# Reshaping a nanobody against a phage protein

The target is a phage protein, or possibly one domain of it: MTETTQNTDNLLDLTKITEPFDLATALHYMKENGEFIRCKNASNDFYMYRDVQKRPVVINGRRQFKDVETVWAFNQWGGTTTTINVTDLFNQEFYIMKFDAEGNPNWADPSSEHRE

The binder starts as this nanobody: QVQLVETGGGLVQAGGSLRLSCATSGFTSSIFSTGWYRQAPGKERELVASIILGRRTNYADSVKGRFTISRDNAKNTISLEMNSLKPDDTAVYYCNIKLFESGLKDNWGQGTQVTVSS

The two are predicted to dock like this:
Amino acid sequence: MTETTQNTDNLLDLTKITEPFDLATALHYMKENGEFIRCKNASNDFYMYRDVQKRPVVINGRRQFKDVETVWAFNQWGGTTTTINVTDLFNQEFYIMKFDAEGNPNWADPSSEHRE
Amino acid sequence: QVQLVETGGGLVQAGGSLRLSCATSGFTSSIFSTGWYRQAPGKERELVASIILGRRTNYADSVKGRFTISRDNAKNTISLEMNSLKPDDTAVYYCNIKLFESGLKDNWGQGTQVTVSS
């Protein structure tokens, strides 16, 4: 069939991810599975995503597009940045960031949510 | 300079079919979500169908089994195939996208009228 509902090679089965996970697992999910990764603690609540963008460059004397990887971070107030303070990542628990049917992020406490 | 242009609306008899198309342009980041919404006179705009990251598809209960949303990344178009149309489907239909570069805020098209006569 066409790419109407499924278009990624490495989709995770989110029903099997019931517990928070460490940074290594979070990076793996983000890089290999294309997931949005939420980090929530007493001081911070944000999520991250690895995005691939096309940028014009000159290669071998010709202008062409090159894929450039960018990690975006998003906070609960709509702020976005590509600068991530690494101290916000150490010794943290990570979760899959969930979105509603309209694509709005769900900032509810991840420990109280149904497995999805 | 994000642009969304809907086409394919019109007048159709109940039981008929229409296919809406939305051409998207004016951005460089990936599309986080695409969707079709509709608004009938005197009613709130409602989600009809959405695709999140090209993999999670959602439909309003009133259109499940009759409508199909799809996305063609090569052509930057979003489509809504509408079958078995009912007078209650009469509305202005809007294309919507959320982009990473806009902080996942909504970007709306101008809308296209769909009128289903009994």
């Amino acid at each position: 069939m066409t790419e109407t509902t499924q278009n990624t090679d490495n989709l995770l089965d989110l029903t099997k991810i019931t517990e928070p996970f460490d940074l290594a697992t979070a990076l793996h999910y983000m890089k290999e599975n294309g997931e949005f990764i939420r980090c929530k603690n007493a001081s911070n609540d944000f999520y991250m995503y690895r995005d691939v963008q096309k940028r014009p460059v000159v290669i071998n004397g010709r202008r062409q597009f090159k894929d450039v990887e960018t990690v975006w971070a998003f906070n609960q107030w709509g702020g976005t940045t590509t600068t991530i303070n690494v101290t916000d990542l150490f010794n943290q628990e990570f979760y899959i960031m969930k979105f509603d049917a309209e694509g709005n992020p769900n900032w509810a406490d991840p420990s109280s949510e149904h497995r999805e | 300079q994000v642009q969304l242009v809907e086409t394919g609306g019109g007048l159709v008899q109940a039981g008929g079919s229409l296919r809406l198309s939305c051409a998207t342009s004016g951005f460089t980041s990936s599309i986080f979500s695409t969707g079709w919404y509709r608004q009938a006179p005197g009613k709130e705009r409602e989600l009809v169908a959405s695709i999140i990251l090209g993999r999670r598809t959602n439909y309003a209960d009133s259109v499940k089994g009759r409508f199909t949303i799809s996305r063609d990344n090569a052509k930057n178009t979003i489509s809504l195939e509408m079958n078995s149309l009912k007078p209650d489907d009469t509305a202005v239909y809007y294309c919507n996208i959320k982009l990473f570069e806009s902080g996942l805020k909504d970007n709306w098209g101008q809308g296209t009228q769909v009128t289903v006569s009994s």

The site combines a largely aromatic patch (target F36, Y47, Y49, W72, F74 and F99), the neighbouring acidic D51 and a loop spanning A101 to N104. The target's N-terminal stretch and its loop around E35 complete it. Both chains are numbered sequentially, without an antibody numbering scheme.

All structures and outcomes here are computed rather than measured, reflecting how a structure prediction model judges each variant's interface. Each trial starts from the baseline, the best design so far, and changes only the binder.

## S29G + L104M

S29 in CDR1 grazes target D51 and Q53, while L104 in CDR3 rests on target Y47 and F74. What happens with glycine and methionine in their places?

Predicted binding is about the same, so the baseline stays. Methionine reaches the same two rings, suggesting that either flexible or branched hydrophobic chains can serve here.

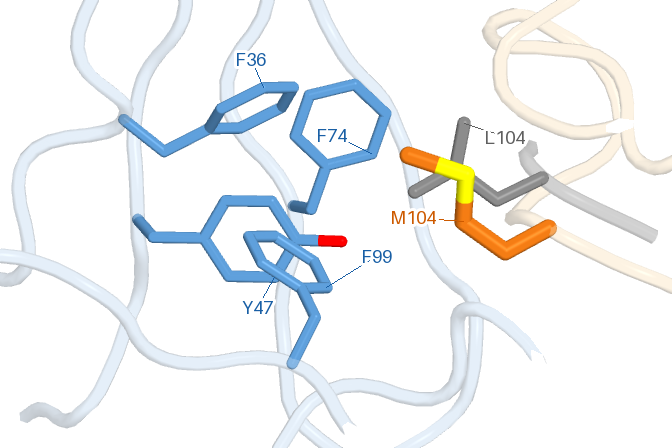
Binder L104M is shown with the old side chain gray, the new one orange, and target F36, Y47, F74 and F99 blue. Each close-up shows one of several predicted models, with close polar atoms joined by dashes; only those that persist from model to model count as bonds in the text.

## G54Y + E101V

G54 in CDR2 brushes target T5 and Q6, and E101 in CDR3 just reaches target W72. Do tyrosine and valine make a difference?

They are expected neither to help nor to hurt. Valine settles against target W72, but binder S30 loses a backbone hydrogen bond to target V52 and binder F100 leaves target D51, perhaps offsetting the gain.

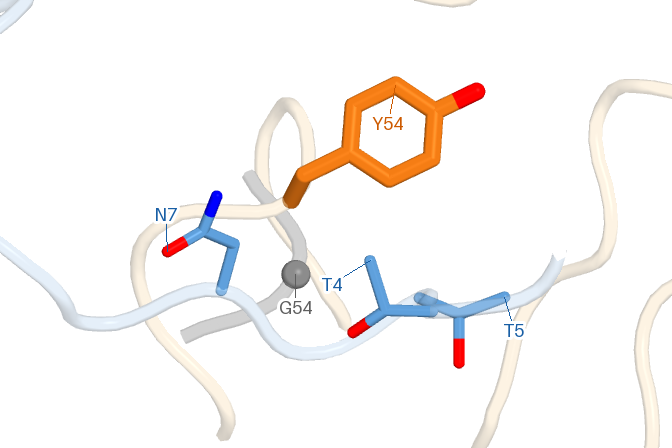
Binder G54Y appears with target T4, T5 and N7.

## S30R

Binder S30 hydrogen-bonds to target D51 and the backbone of target V52. How does arginine fare there?

Binding is predicted to hold level. Arginine makes a salt bridge with target D51 and a hydrogen bond to target Y49, but the V52 bond goes, as does binder F100's contact with D51. A new salt bridge may simply replace what was there.

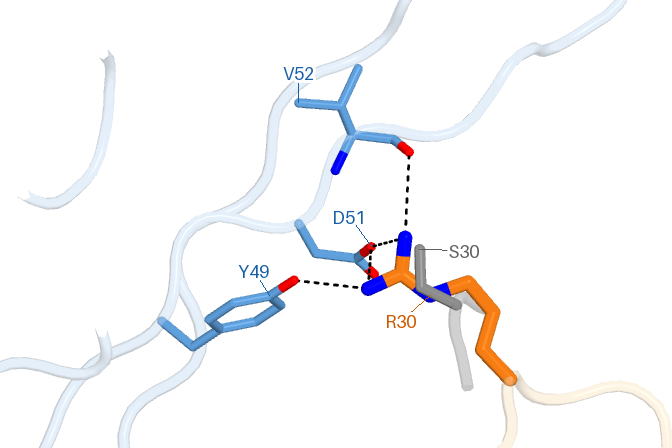
Binder S30R appears with target Y49, D51 and V52.

## G54Y

What if binder G54, lightly touching target T5 and Q6, becomes tyrosine on its own?

The prediction hardly moves. The ring lies against target Q6, while binder S30 again loses its bond to target V52. There seems to be room for bulk, but little reward.

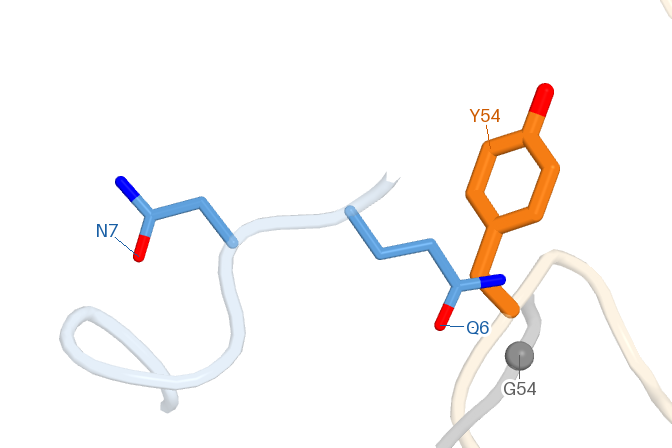
Binder G54Y is drawn beside target Q6 and N7.

## R55S + N58L

In CDR2, R55 leans on target L11, bonds to the backbone of target N33 and G34, and uses its own backbone to bond to target Q6. Binder N58 meets target A101. What do serine and leucine do here?

The pair is predicted to impair binding and is dropped. The model cannot place this binder reliably, so its contacts are unknown. Losing arginine's long reach is a plausible cause, though N58L may contribute.

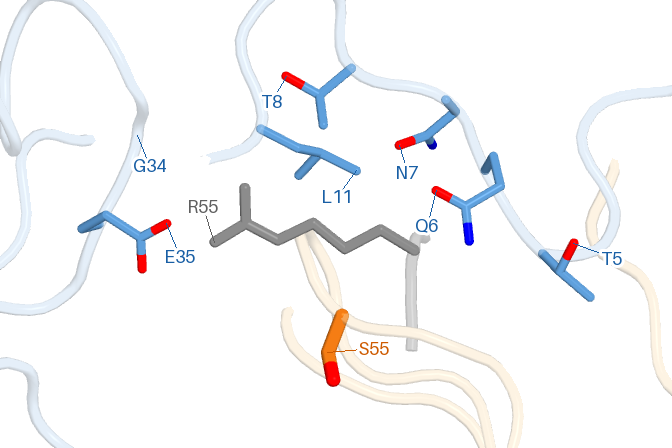
Binder R55S, laid onto the earlier pose, appears with target residues including Q6, L11, G34 and E35.

## L53Y + R56V

In CDR2, L53 sits against target F36 and Y49, and R56 skims target L14. How does the site respond to tyrosine and valine?

Expected binding stays much as it was. Tyrosine keeps target F36 and trades Y49 for F99, apparently an even exchange, while valine finds no lasting partner.

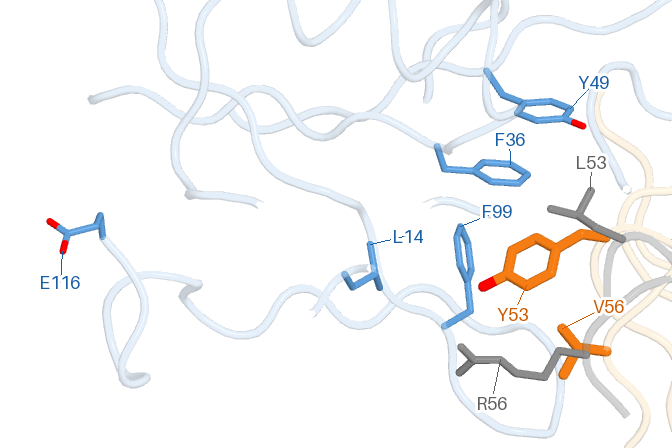
Binder L53Y + R56V appears with target L14, F36, Y49, F99 and E116.

## S30R + L53N

Binder S30 bonds to target D51 and V52, and binder L53 covers target F36 and Y49. What follows when arginine and asparagine arrive together?

This pair is predicted to improve binding and becomes the baseline. The binder shifts: R30 only grazes target D51, N53 keeps target F36, and framework Y37 gains a hydrogen bond to target E102. Since S30R alone is neutral, the gain probably involves L53N or the combination, perhaps through the new seating.

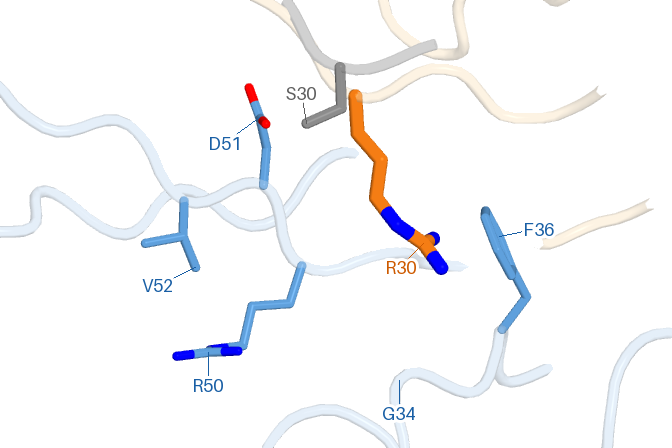
Binder S30R is shown with target G34, F36, R50, D51 and V52.

## T28L + S29D

Neither T28 nor S29 in CDR1 now holds a steady contact. Do leucine and aspartate matter there?

Predicted binding is essentially unchanged. Neither new residue engages the target, although the pose moves and binder R30 forms a salt bridge with target D51. Again that bridge brings no evident advantage.

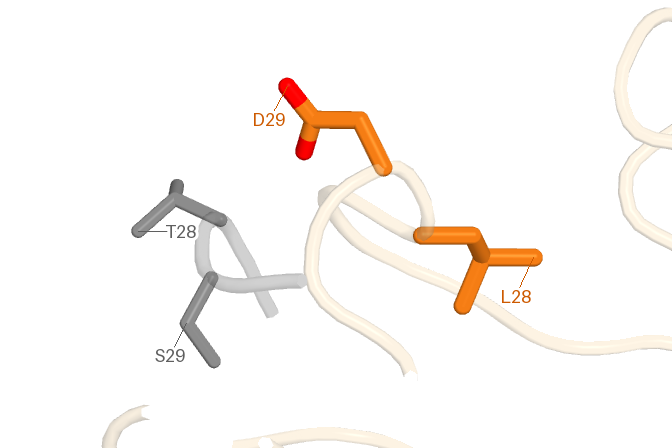
Binder T28L + S29D is shown with the old binder laid onto the new pose and no target residue near enough to draw.

## F32I + G54S

F32 in CDR1 nestles against target F36, F99 and G103, while binder G54 brushes target Q6 and N7. What comes of isoleucine and serine?

The modelled effect is negligible. Isoleucine retains both target rings, though it and binder I52 lose target G103. Hydrophobic contact may matter more at position 32 than aromaticity.

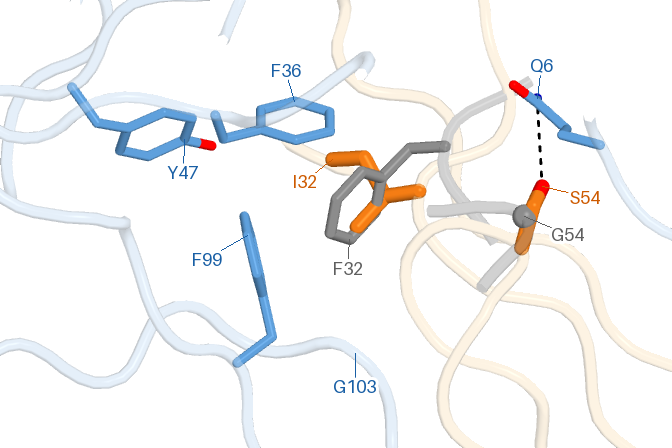
Binder F32I + G54S appears with target Q6, F36, Y47, F99 and G103.

## S50M + R55D

S50 in CDR2 bonds to the backbone of target A101. Binder R55 now contacts target L11, the N33 backbone and, through a salt bridge, E35. How do methionine and aspartate compare?

They are expected to hurt binding severely and are discarded. No dependable pose emerges. Aspartate could repel target E35, while methionine cannot make serine's hydrogen bond and may crowd the loop; the trial does not separate these effects.

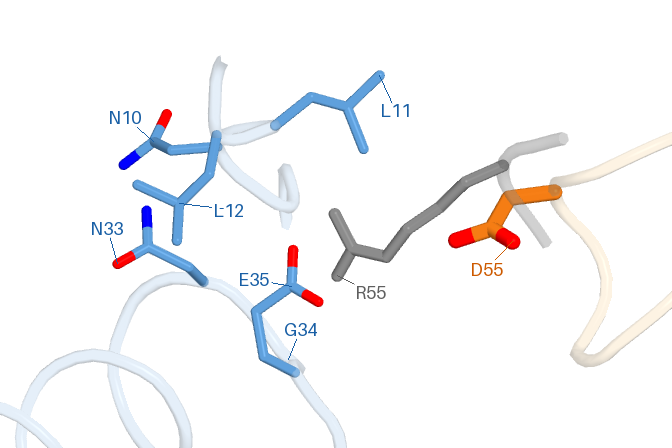
Binder R55D appears with target N10, L11, L12, N33, G34 and E35.

## S29D + G54A

Binder S29 has no steady partner, and binder G54 skims target Q6 and N7. What about aspartate and alanine?

Binding is predicted to stay similar. Aspartate remains unengaged and alanine only brushes target Q6, suggesting that both positions are peripheral. Binder E101 gains contact with target W72 without apparent benefit.

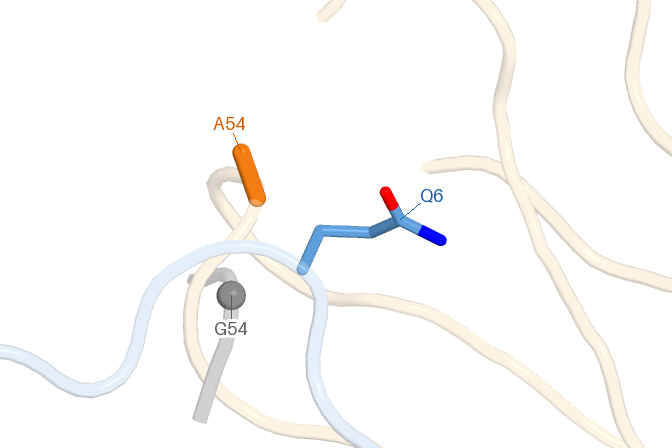
Binder G54A is drawn beside target Q6.

## R56I + F100P

Binder R56 bonds to the backbone of target F99, and F100 in CDR3 lies among target F36, Y49, W72 and F74. What happens with isoleucine and proline?

Expected binding is about equal. In a shifted pose, isoleucine has no stable contact and proline keeps only target Y49. The contacts do not explain why these losses cost so little.

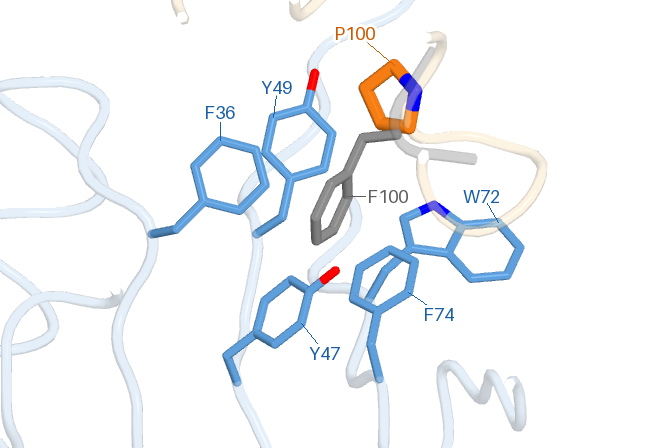
Binder F100P appears with target F36, Y47, Y49, W72 and F74.

## R30I

Binder R30 makes only glancing contact with target D51. Does swapping it for isoleucine matter?

The change is predicted to be neutral. Isoleucine grazes the same residue, so this baseline appears not to depend on a positive charge here.

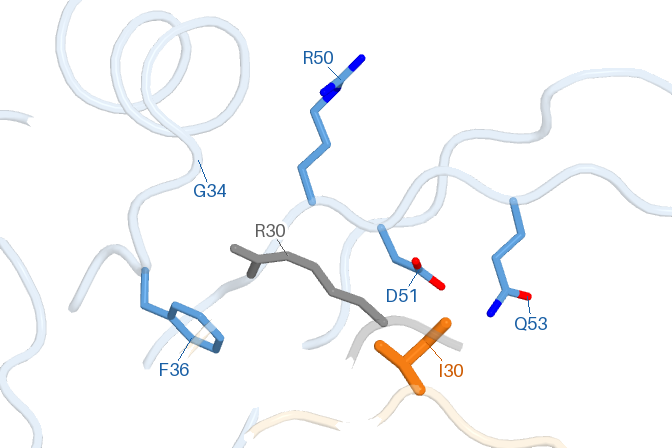
Binder R30I appears with target G34, F36, R50, D51 and Q53.

## S33A + F100P

S33 in CDR1 brushes target E102 and G103, while binder F100 occupies the aromatic patch. How do alanine and proline fare together?

They leave predicted binding about level. Alanine keeps serine's light contacts, and proline again holds only target Y49. Binder I52 gains target E102, but binder R55 and K98 each lose a hydrogen bond, so the balance is hard to explain.

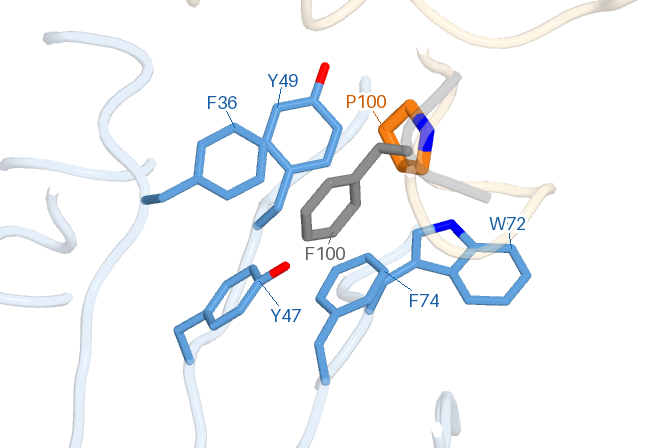
Binder F100P is shown among target F36, Y47, Y49, W72 and F74.

## F100N

What if polar asparagine replaces binder F100 against target F36, Y49, W72 and F74?

No clear gain or loss is expected. Asparagine retains only target Y49, and the binder moves so that its R55 reaches target L14. The large ring at position 100 seems dispensable.

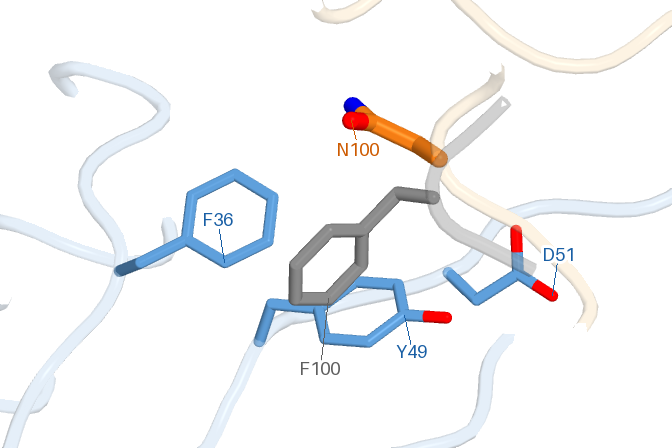
Binder F100N appears with target F36, Y49 and D51, with the old binder laid onto the new pose.

## I52V + F100L

I52 in CDR2 rests on target A101 and G103, and binder F100 on the aromatic patch. What do two smaller hydrophobic residues bring?

They are expected to help, and both join the baseline. Valine keeps the same partners, while leucine meets target F36, Y49, D51 and F74. As the pose shifts, binder R55 trades its backbone partner from target N33 to L12 and gains target L14. Less bulk may allow better seating, though neither change is tested alone.

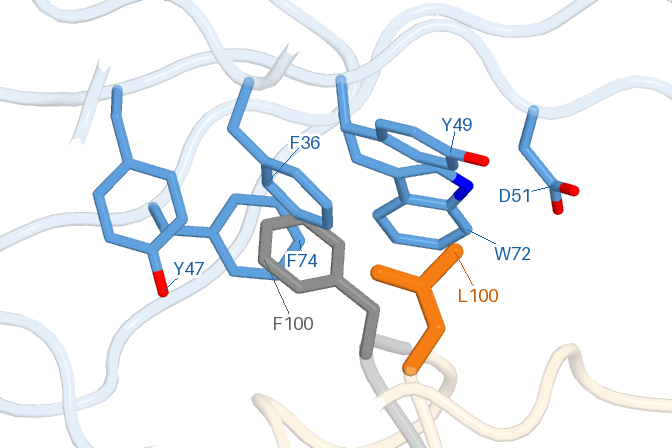
Binder F100L appears with target F36, Y47, Y49, D51, W72 and F74.

## R56S

Binder R56 still bonds to the backbone of target F99. What does a short serine do there?

It is predicted to improve binding and is carried forward. Serine makes no steady contact, but the binder resettles: the backbones of its L100 and E101 bond to target Y49 and D51 respectively, and its L104 reaches target F36. A small polar residue may permit this fit. Removing arginine is not always enough, since valine and isoleucine here, each alongside another change, bring no predicted gain.

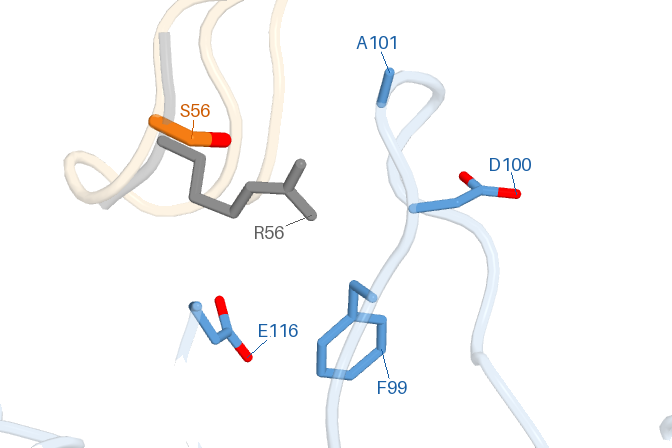
Binder R56S appears with target F99, D100, A101 and E116.

## R55K + G103I

Binder R55 lies along target L11 and L14, bonds to the L12 backbone and pairs with E35. Binder G103 in CDR3 skims target Y49 and F74. How do lysine and isoleucine compare?

They are predicted to impair binding, so the baseline stands. Lysine keeps target L11 and the salt bridge but loses L12 and L14. Isoleucine meets target Y47, the pose shifts, and the backbone bonds of binder L100 and E101 disappear. Either lysine's more limited hydrogen bonding or the loss of glycine's flexibility could be responsible.

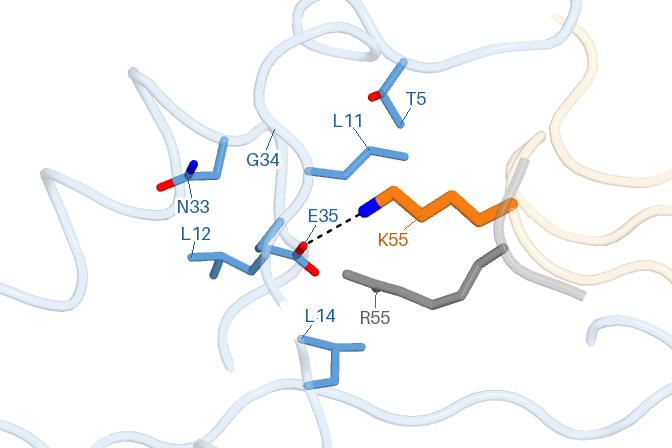
Binder R55K appears with target residues including L11, L12, L14 and E35.

## The resulting design and what the target wants

The best design carries S30R + I52V + L53N + R56S + F100L: QVQLVETGGGLVQAGGSLRLSCATSGFTSRIFSTGWYRQAPGKERELVASIVNGRSTNYADSVKGRFTISRDNAKNTISLEMNSLKPDDTAVYYCNIKLLESGLKDNWGQGTQVTVSS

It is predicted to bind far better than the start, with moderate confidence in the modelled interface.

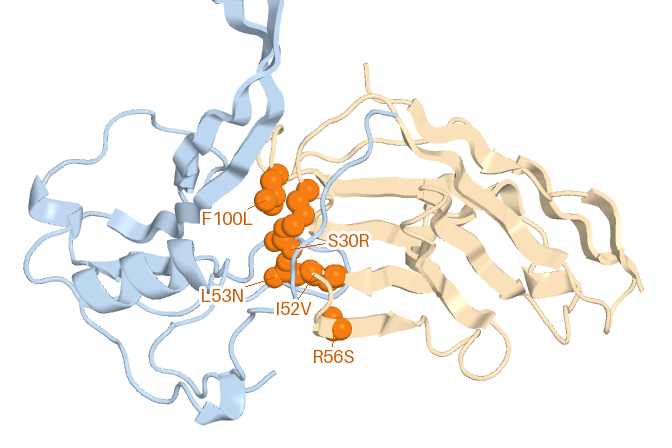
The whole final complex shows the target in pale blue, the binder in pale orange and the changed side chains as orange spheres.

The predictions favor covering the target's aromatic patch with hydrophobic side chains at binder positions 32, 100 and 104, with leucine sufficient at 100. The CDR3 backbone adds hydrogen bonds to target Y49 and D51. Along the target's A101 to N104 loop, binder Y37, S50 and K98 supply hydrogen bonds, while binder L47, V52 and N58 supply close packing, though several of these are never varied.

They also favor keeping binder R55, whose long chain and charged tip engage target L11, L12, L14 and E35 at once. Every variant replacing it is expected to hurt, although each carries a second change. Nearby, smaller residues are preferred: serine at binder position 56 and, within their pairs, valine at 52 and asparagine at 53.

The changes to be wary of in the binder are an acid at 55, bulk at 50 or 103, and leucine at 58, all implicated only in pairs. Enlarging position 54 or adding a salt bridge from position 30 brings no predicted gain; the gains instead accompany shifts in how the whole binder sits.